# An antibody Fv against chicken vasotocin-neurophysin

The target was chicken vasotocin-neurophysin VT, the precursor of the hormone vasotocin and its carrier protein. The site centred on a charged helical stretch and its flanking loops.

Target sequence: ALGDTALRQCLPCGPGNRGRCFGPGICCGAELGCYLGTAETRRCAEEDYMPSPCQAGGQPCGSDGRCAANGVCCSADTCAMDAVCLEEGSEQAEEAAEKNLTVLDGAAGDLLLRLMHLANRQQQGKQPGL

Starting heavy and light chains: VH: EVQLVESGGGLVKPGGSLRLSCAASGFDFSDNTMHWVRQTPEKRLEWVATIEFIDGDSYFPDSVKGRFTISRDNAKNSLYLQMNSLRAEDTAVYYCARLGGVFIPDSNEPLGVWGQGTTVTVSS VL: DIVMTQTPLSLSVTPGQPASISCKSSQRLVNHFGLDRLNWYLQKPGQSPQLLIYYASKRASGVPDRFSGSGSGTDFTLKISRVEAEDVGVYYCMQLADFPFTFGGGTKVEIK

Modelled complex:
């Protein structure tokens, strides 16, 4: 039975299952912020084995992402700060968005995430992080 | 160290049954989708079964559907394959496998872990 | 079912020379996250398969950088920049994009 026109929500993840998987190493929730490549993202790789597609997040942002937290846009393998995802009245969203991204566990992932944070601070809104 | 160890293979006549077991260690078994993959005498690899961890749903190719059942016991870190109505074409080395992995930097946990395999021979 | 066609069936390679293996699928292998669900495995003589490449191009932990994967959609390639004696075995591609999961027929690589 294949209802392909409606997408299910992606797997829950993170503390208290309050996040959703945006990619195999990305877990975000509106109240949690985003975890990238941490223990909290472990179950998100299991989305690769689910038989039906899913969607996480709200409004579209970036080239192929969706808003994952206040000021944060995520696709399947990256997250970046994006002004499109700011809540109304958040005039200093750079600081808010930064708090919503969680540093990866481990040295290699930590370096990658920190480079993403630095790039996003300099380029608000349009340019996806790597 | 991540390990998967299969057991329960042997010689069985067509129409018979066997139950394969797989003992897992070195990772959080209960949060992982698990698989059985077999290798025929001609060295072809064939996926046989998957059991996901969220709802425990299971999936099979048409060649074994209705004859094979996959199950897991998270308290014992064990995966099982019940094979009924065995046929000569089911002759193979059966591998227990974890095909997915985690995107956690610095994790020692390897992706794509397979056991050593257990041999099933279906012959008159 | 997604058919995986792997070529060539065998390769005989002089040590130190490059090797290239093709895997073509009958359908696109992109999953719902937009990632190509294509793995490459090596089965050395007497051993279980070992993962070399996942998501078409990412090397698994411990795999030498002489192995690289490329391609997208339906056309995928595994390259070994300089073949060494320990690279002997049978290489398989596997799609994990849709059930039933399916493998290519294998490519035997041996040293001349």
């Amino acid at each position: 039975a294949l209802g392909d026109t409606a997408l299910r929500q992606c797997l829950p993840c993170g503390p208290g299952n309050r996040g959703r998987c945006f990619g195999p190493g990305i877990c975000c929730g509106a109240e949690l912020g985003c975890y990238l490549g941490t223990a909290e993202t472990r179950r998100c790789a299991e989305e690769d084995y689910m038989p039906s597609p899913c969607q996480a997040g709200g409004q579209p942002c970036g080239s192929d992402g969706r808003c994952a937290a206040n000021g944060v846009c995520c696709s399947a393998d990256t997250c970046a700060m994006d002004a499109v995802c700011l809540e109304e009245g958040s005039e200093q969203a750079e600081e808010a968005a930064e708090k919503n991204l969680t540093v990866l566990d481990g040295a290699a992932g930590d370096l990658l995430l920190r480079l993403m944070h630095l790039a996003n601070r300099q380029q608000q809104g349009k340019q996806p992080g790597l | 160290e991540v390990q998967l160890v299969e057991s329960g293979g042997g010689l069985v006549k067509p129409g018979g049954s066997l139950r394969l077991s797989c003992a897992a260690s070195g990772f959080d078994f209960s949060d992982n989708t698990m698989h059985w993959v077999r290798q025929t005498p001609e060295k072809r690899l064939e996926w046989v079964a998957t059991i996901e961890f969220i709802d425990g749903d299971s999936y099979f190719p048409d060649s074994v559907k209705g004859r094979f059942t996959i199950s897991r016991d998270n308290a014992k870190n064990s995966l099982y394959l019940q094979m009924n109505s065995l046929r000569a074409e089911d002759t193979a080395v059966y591998y227990c496998a974890r095909l997915g992995g985690v995107f956690i930097p610095d994790s020692n946990e390897p992706l794509g872990v397979w056991g050593q395999g257990t041999t099933v021979t279906v012959s008159s | 079912d997604i058919v995986m066609t792997q070529t060539p069936l065998s390769l005989s390679v002089t040590p130190g020379q490059p090797a290239s293996i093709s895997c073509k699928s009958s359908q696109r292998l992109v999953n719902h996250f937009g990632l190509d669900r294509l793995n490459w495995y090596l089965q050395k003589p007497g051993q279980s398969p070992q993962l070399l490449i996942y998501y078409a191009s990412k090397r698994a932990s411990g795999v030498p950088d002489r192995f690289s994967g490329s391609g997208s959609g339906t056309d995928f390639t595994l390259k070994i920049s300089r073949v060494e004696a320990e690279d002997v075995g049978v290489y398989y591609c596997m799609q994990l994009a849709d059930f039933p999961f399916t493998f290519g027929g294998g490519t035997k690589v041996e040293i001349k």

All structures were computed rather than measured, so every effect on binding should be read as a prediction. Numbering is sequential along each chain. Antibody residues are labelled heavy or light, and all others belong to the target.

At the start, the heavy chain met target Arg42, Arg43 and Glu46, the light chain met Glu47 and Asp48, and both surrounded Tyr49. Each design was made from the best so far, the incumbent.

## The light chain around Glu47, Asp48 and Tyr49

Design 1 combined light His32Trp, Tyr55Val and Phe101Val. The histidine had hydrogen-bonded to Glu47, the tyrosine had lain against Pro24 and hydrogen-bonded to Asp48, and the phenylalanine had contacted Tyr49. The predicted loss was large, and the starting design stayed. No reliable pose emerged. Shrinking two aromatic side chains while enlarging another probably spoiled the fit, though no single mutation could be blamed.

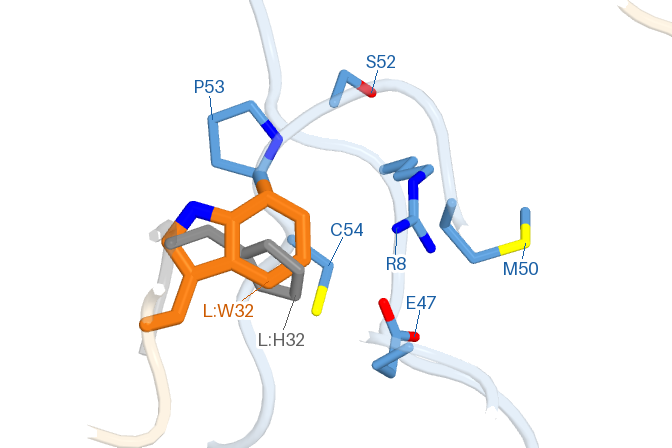
Light His32Trp near target Glu47, Pro53 and Cys54, with the old side chain gray, the new one orange and target residues blue. These views use one predicted model apiece and draw its polar contacts as dashes; the text goes by what most predictions agree on, which may be fewer bonds.

## The heavy chain around Arg42, Arg43 and Gly37

Design 2 carried heavy Asp31Glu and Ser107Asp with light Lys58Arg and Asp98Glu. Only heavy Asp31 had held a steady contact, a salt bridge to Arg43. The design outperformed the start in silico and became the incumbent. Heavy Glu31 kept the bridge, light Arg58 grazed Asp77, and the other new residues made no lasting contact. Better charge matching may have helped, but these contacts explained little.

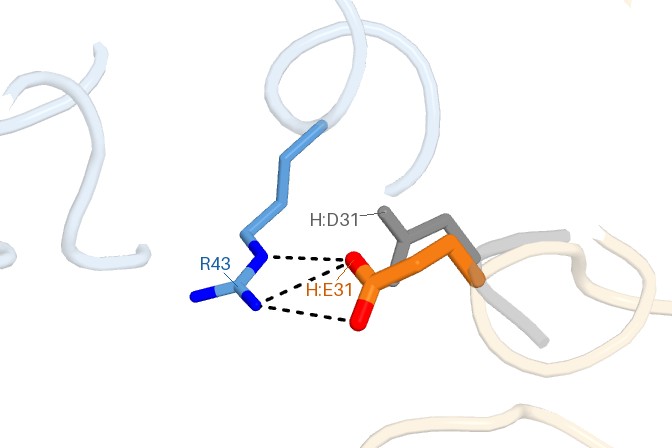
Heavy Asp31Glu beside target Arg43.

Design 3 paired heavy Glu31Asp and Ile104Asp. The glutamate had bridged to Arg43, and the isoleucine had rested on Thr38, Ala39 and Arg42. The modelled interaction got weaker, and both mutations were dropped. The pose shifted: both new aspartates and heavy Asp28 paired with Arg42, while heavy Glu109 lost its bridge there and heavy Gly100 its backbone hydrogen bond to Tyr49. Crowding acids around one arginine apparently did not repay the lost contacts.

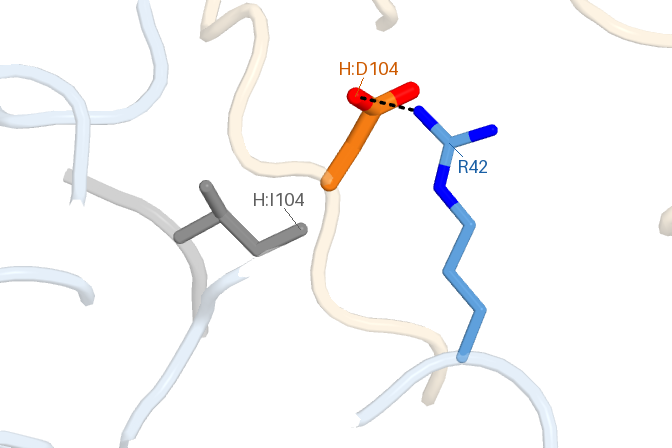
Heavy Ile104Asp beside target Arg42, with the earlier antibody superimposed on the new pose.

Design 4 introduced heavy Pro105Tyr and Leu111Thr with light Arg58Lys. The proline had sat against Gly37, the leucine had no steady partner, and the arginine had grazed Asp77. Predicted binding was about the same, so the incumbent stayed. Heavy Tyr105 formed a backbone-to-backbone hydrogen bond with Gly37 and touched target Asp105, while light Phe33 left Pro24. The changes may have offset one another.

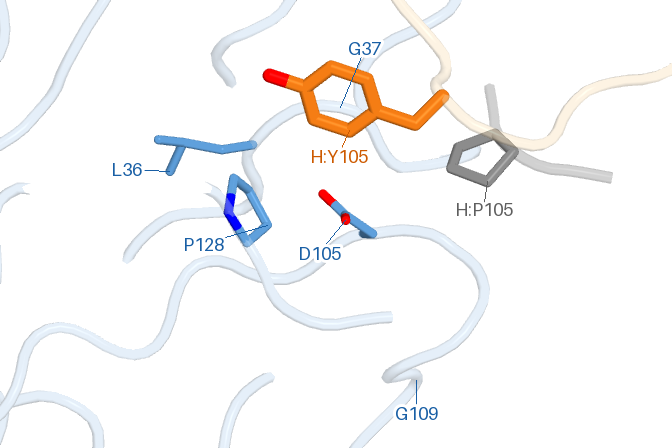
Heavy Pro105Tyr near target Leu36, Gly37 and Asp105.

Design 5 made heavy Glu31Asp, Phe103Ile and Glu109Tyr. These residues had respectively bridged to Arg43, brushed Gly37 and bridged to Arg42. It was predicted to bind more weakly and was set aside. The aspartate kept the Arg43 bridge, the isoleucine made only glancing contacts, and the tyrosine lay against Arg42 and hydrogen-bonded to it. A neutral partner may have suited Arg42 less well, although the bond from heavy Gly100 to Tyr49 also disappeared.

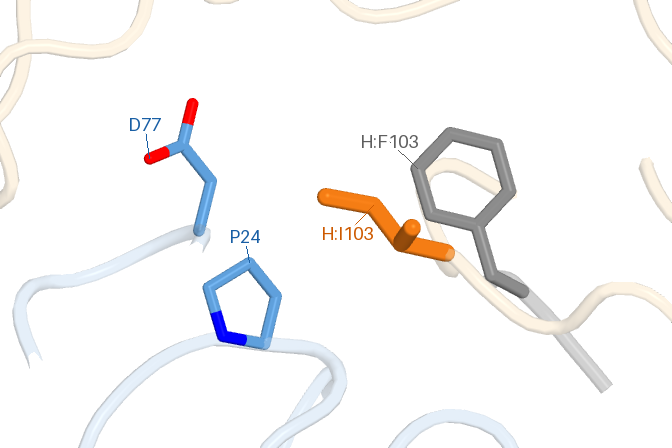
Heavy Phe103Ile with target Pro24 and Asp77.

## Both chains along Asp48 to Pro51

Design 6 combined heavy Tyr59Trp and Glu109Gln with light Arg37Tyr and Tyr55Val. The heavy residues had brushed Pro51 and bridged to Arg42, respectively. Light Arg37 had held Asp48 by a salt bridge, and light Tyr55 by a hydrogen bond. The design underperformed severely in silico and was discarded. It could not be placed on the target with confidence, plausibly because Asp48 and Arg42 lost partners together.

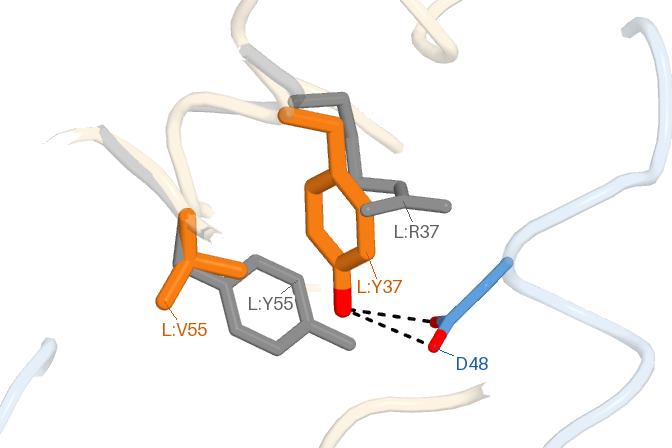
Light Arg37Tyr and Tyr55Val around target Asp48, with the earlier antibody superimposed on the new pose.

Design 7 brought in heavy Asp28Thr and Glu52Leu with light Phe99Tyr. Neither acid had a steady contact, and the phenylalanine had only skimmed Tyr49. A predicted gain made this the incumbent. Heavy Leu52 settled against Tyr49, while light Tyr99 hydrogen-bonded to the Tyr49 backbone and rested on Pro51. Elsewhere, light Arg58 bridged to Asp77 and light His32 bonded to the Cys54 backbone. The added hydroxyl and the nonpolar replacement for an acid probably suited this patch, though neither was tested alone.

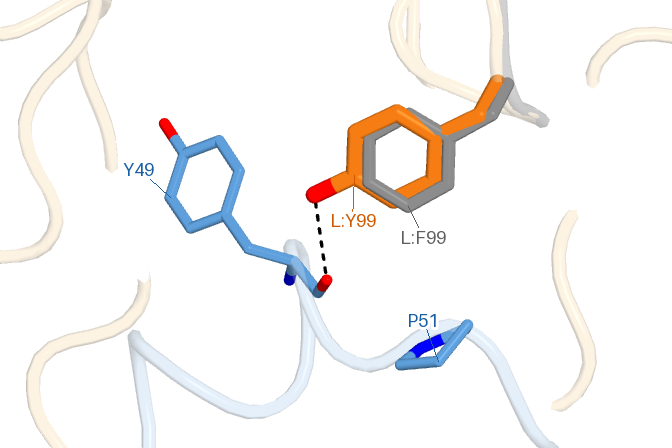
Light Phe99Tyr with target Tyr49 and Pro51.

## Heavy CDR3 beside Gly37 and Arg42

Design 8 tried heavy Asp106Pro and Asp107Asn. The first aspartate had no steady partner, and the second had by now formed a salt bridge to Arg42. The modelled interaction barely changed, and neither mutation was kept. The proline grazed Ala39 and the asparagine grazed Arg42, suggesting that this particular bridge was dispensable.

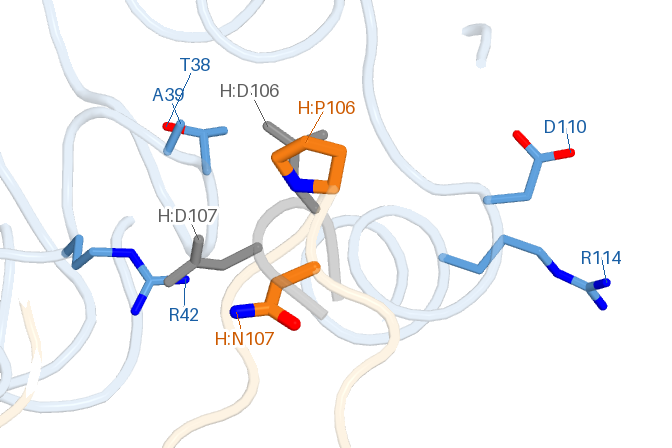
Heavy Asp106Pro and Asp107Asn near target Thr38, Ala39 and Arg42.

Design 9 joined heavy Pro105Tyr to light Ala97Leu. The proline had lightly touched Gly37, and the alanine had no stable contact. Predicted to bind slightly more tightly, it became the incumbent. Heavy Tyr105 bonded to the Gly37 backbone, lay against Ala108 and Arg114, and hydrogen-bonded to the latter. Light Leu97 made no steady contact. The backbones of heavy Phe53 and Ile54 replaced that of heavy Thr33 in bonding to Glu46. Tyrosine supplies a backbone NH that proline lacks, which may have helped, but the same mutation had brought no net gain in design 4.

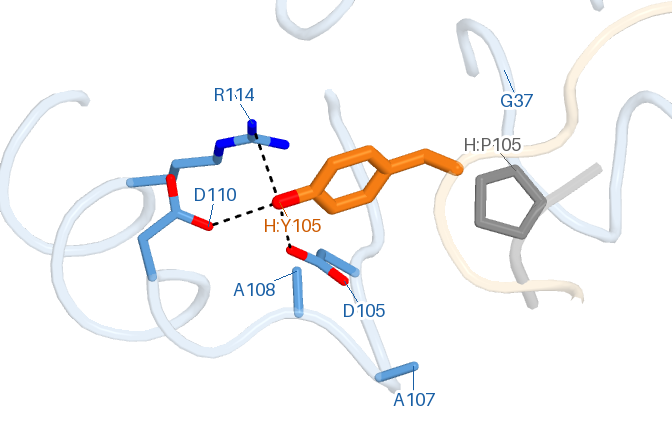
Heavy Pro105Tyr with target Gly37, Ala108 and Arg114.

Design 10 made heavy Asn32Ser, Tyr105Pro and Asp106Gly. The asparagine had no steady contact, the tyrosine had engaged Gly37, Ala108 and Arg114, and the aspartate had skimmed target Gly37, Asp105 and Gly106. It roughly matched the incumbent in silico and was not adopted. The proline only brushed Gly37, the serine brushed Glu46, and the glycine had no partner. The tyrosine's contacts therefore seemed worth little, unless the other mutations compensated.

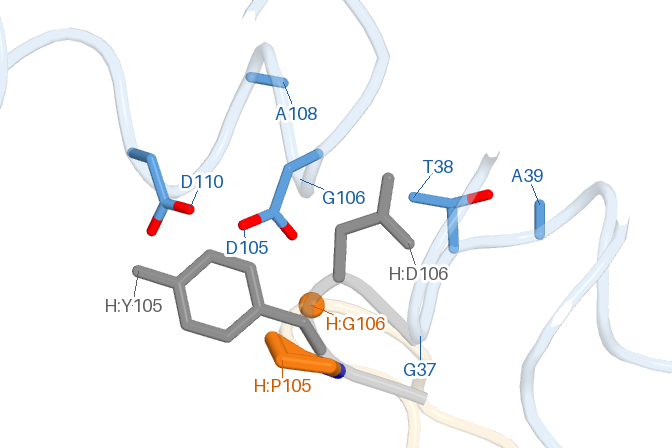
Heavy Tyr105Pro and Asp106Gly near target Gly37, Asp105, Gly106 and Ala108.

## Heavy CDR2 over Arg43, Glu46 and Tyr49

Design 11 combined heavy Leu52Arg and Asp107Ser with light Tyr99Phe. The leucine had contacted Glu46 and Tyr49, the aspartate had bridged to Arg42, and the tyrosine had held Pro51 and the Tyr49 backbone. There was no clear predicted gain or loss, and the incumbent remained. Light Phe99 lost steady contact and heavy Ser107 only grazed Arg42. However, heavy Arg52 lay against Tyr49 and hydrogen-bonded to its backbone, perhaps replacing the bond from the light chain.

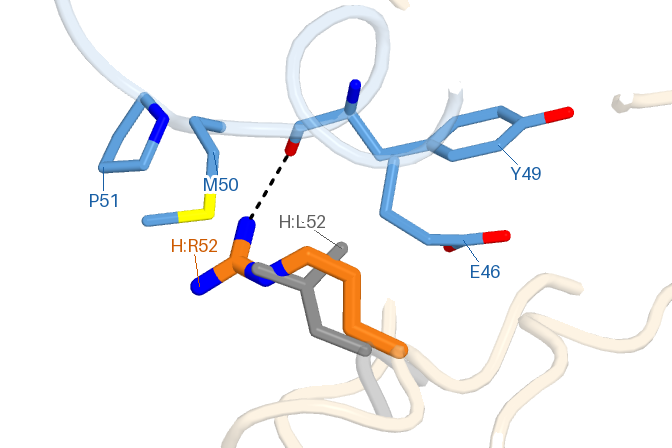
Heavy Leu52Arg near target Glu46, Tyr49, Met50 and Pro51.

Design 12 introduced heavy Phe53Glu and Val102Leu. The phenylalanine had covered Arg43 and Glu46, and the valine Pro24 and Ala45. Predicted binding held about level, and neither mutation went forward. The glutamate bridged to Arg43 but sat close to the like-charged Glu46, so attraction and repulsion may have cancelled. The leucine only skimmed Arg42 and Ala45.

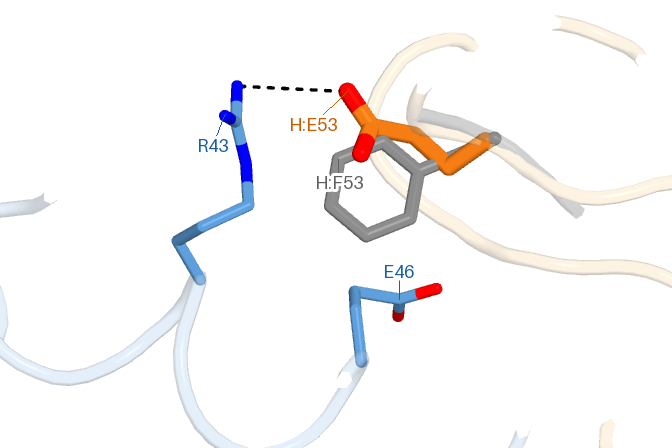
Heavy Phe53Glu beside target Arg43 and Glu46.

## Heavy CDR3 and the target's C-terminal region

Design 13 carried heavy Gly100Met, Tyr105Met and Asp107Asn with light Leu96Trp. The glycine had brushed Tyr49, and the leucine both Asp48 and Tyr49. The tyrosine had engaged Gly37, Ala108 and Arg114, and the aspartate Arg42. The result was a predicted loss, leaving the incumbent in place. Heavy Met100 made a backbone hydrogen bond to Tyr49, heavy Met105 kept the Gly37 bond and reached Leu36 and Leu112, and light Trp96 pressed against Asp48 and Tyr49. Yet heavy positions 107 and 109 both lost their bridges to Arg42. Added packing and a new bridge from heavy Glu31 apparently did not compensate.

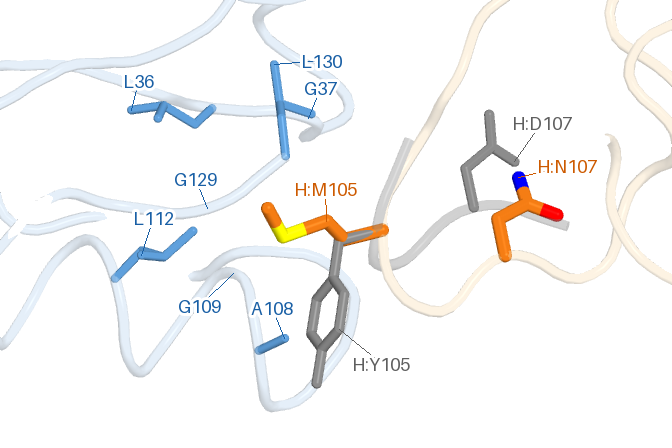
Heavy Tyr105Met and Asp107Asn with target Leu36, Gly37, Ala108 and Leu112.

Design 14 made heavy Asp57Ser, Asp106Gly and Leu111Val. Only heavy Asp106 had touched the target, faintly, at Gly37, Asp105 and Gly106. The modelled interaction was essentially unchanged, and the incumbent stayed. The glycine grazed Leu113, while the serine and valine had no steady contacts. These positions were probably too peripheral to matter much.

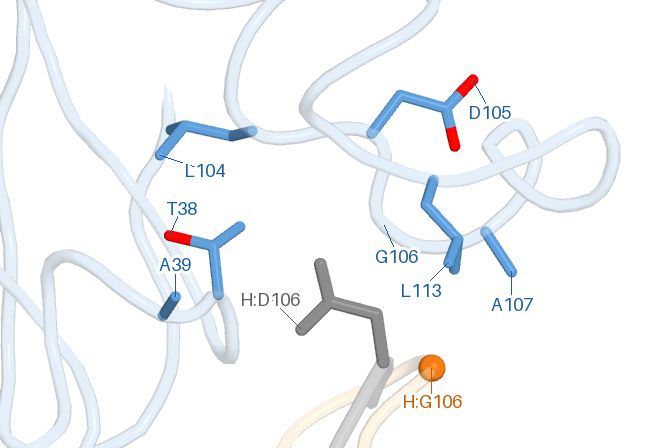
Heavy Asp106Gly near target Asp105, Gly106 and Leu113.

## The whole interface

Design 9 was the best overall and was predicted to bind far more tightly than the start. It carried heavy Asp28Thr, Asp31Glu, Glu52Leu, Pro105Tyr and Ser107Asp, with light Lys58Arg, Ala97Leu, Asp98Glu and Phe99Tyr.

Final heavy and light chains: VH: EVQLVESGGGLVKPGGSLRLSCAASGFTFSENTMHWVRQTPEKRLEWVATILFIDGDSYFPDSVKGRFTISRDNAKNSLYLQMNSLRAEDTAVYYCARLGGVFIYDDNEPLGVWGQGTTVTVSS VL: DIVMTQTPLSLSVTPGQPASISCKSSQRLVNHFGLDRLNWYLQKPGQSPQLLIYYASRRASGVPDRFSGSGSGTDFTLKISRVEAEDVGVYYCMQLLEYPFTFGGGTKVEIK

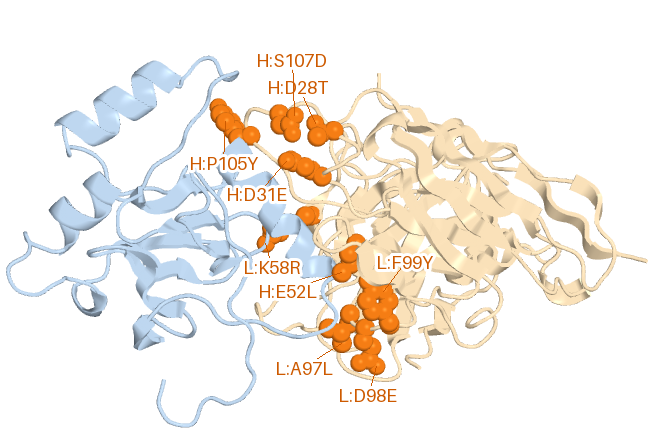
The final complex, with the target pale blue, the antibody pale orange and side chains that differ from the start as orange spheres.

The predictions favored enclosing target Tyr49 with heavy Thr33, His35 and Leu52 and light Phe101, plus a hydrogen-bonding partner for its backbone, such as light Tyr99. Around Asp48, they favored a positive charge at light 37 and tyrosine at light 55. Nearby, light His32 and Phe33 supplied rings against Cys54 and its neighbours, and light Arg58 paired with Asp77. At Arg42, they favored nonpolar packing from heavy 104 and an acid at heavy 109. Every design that lost that acid's bridge underperformed in silico, though always with several mutations at once.

Heavy positions 105 to 107 tolerated variety and looked the safest to explore. The predictions argued against shrinking the light-chain aromatics to valine, stripping Asp48 of its partners, or trading established contacts at Arg42 for extra acids or bulk.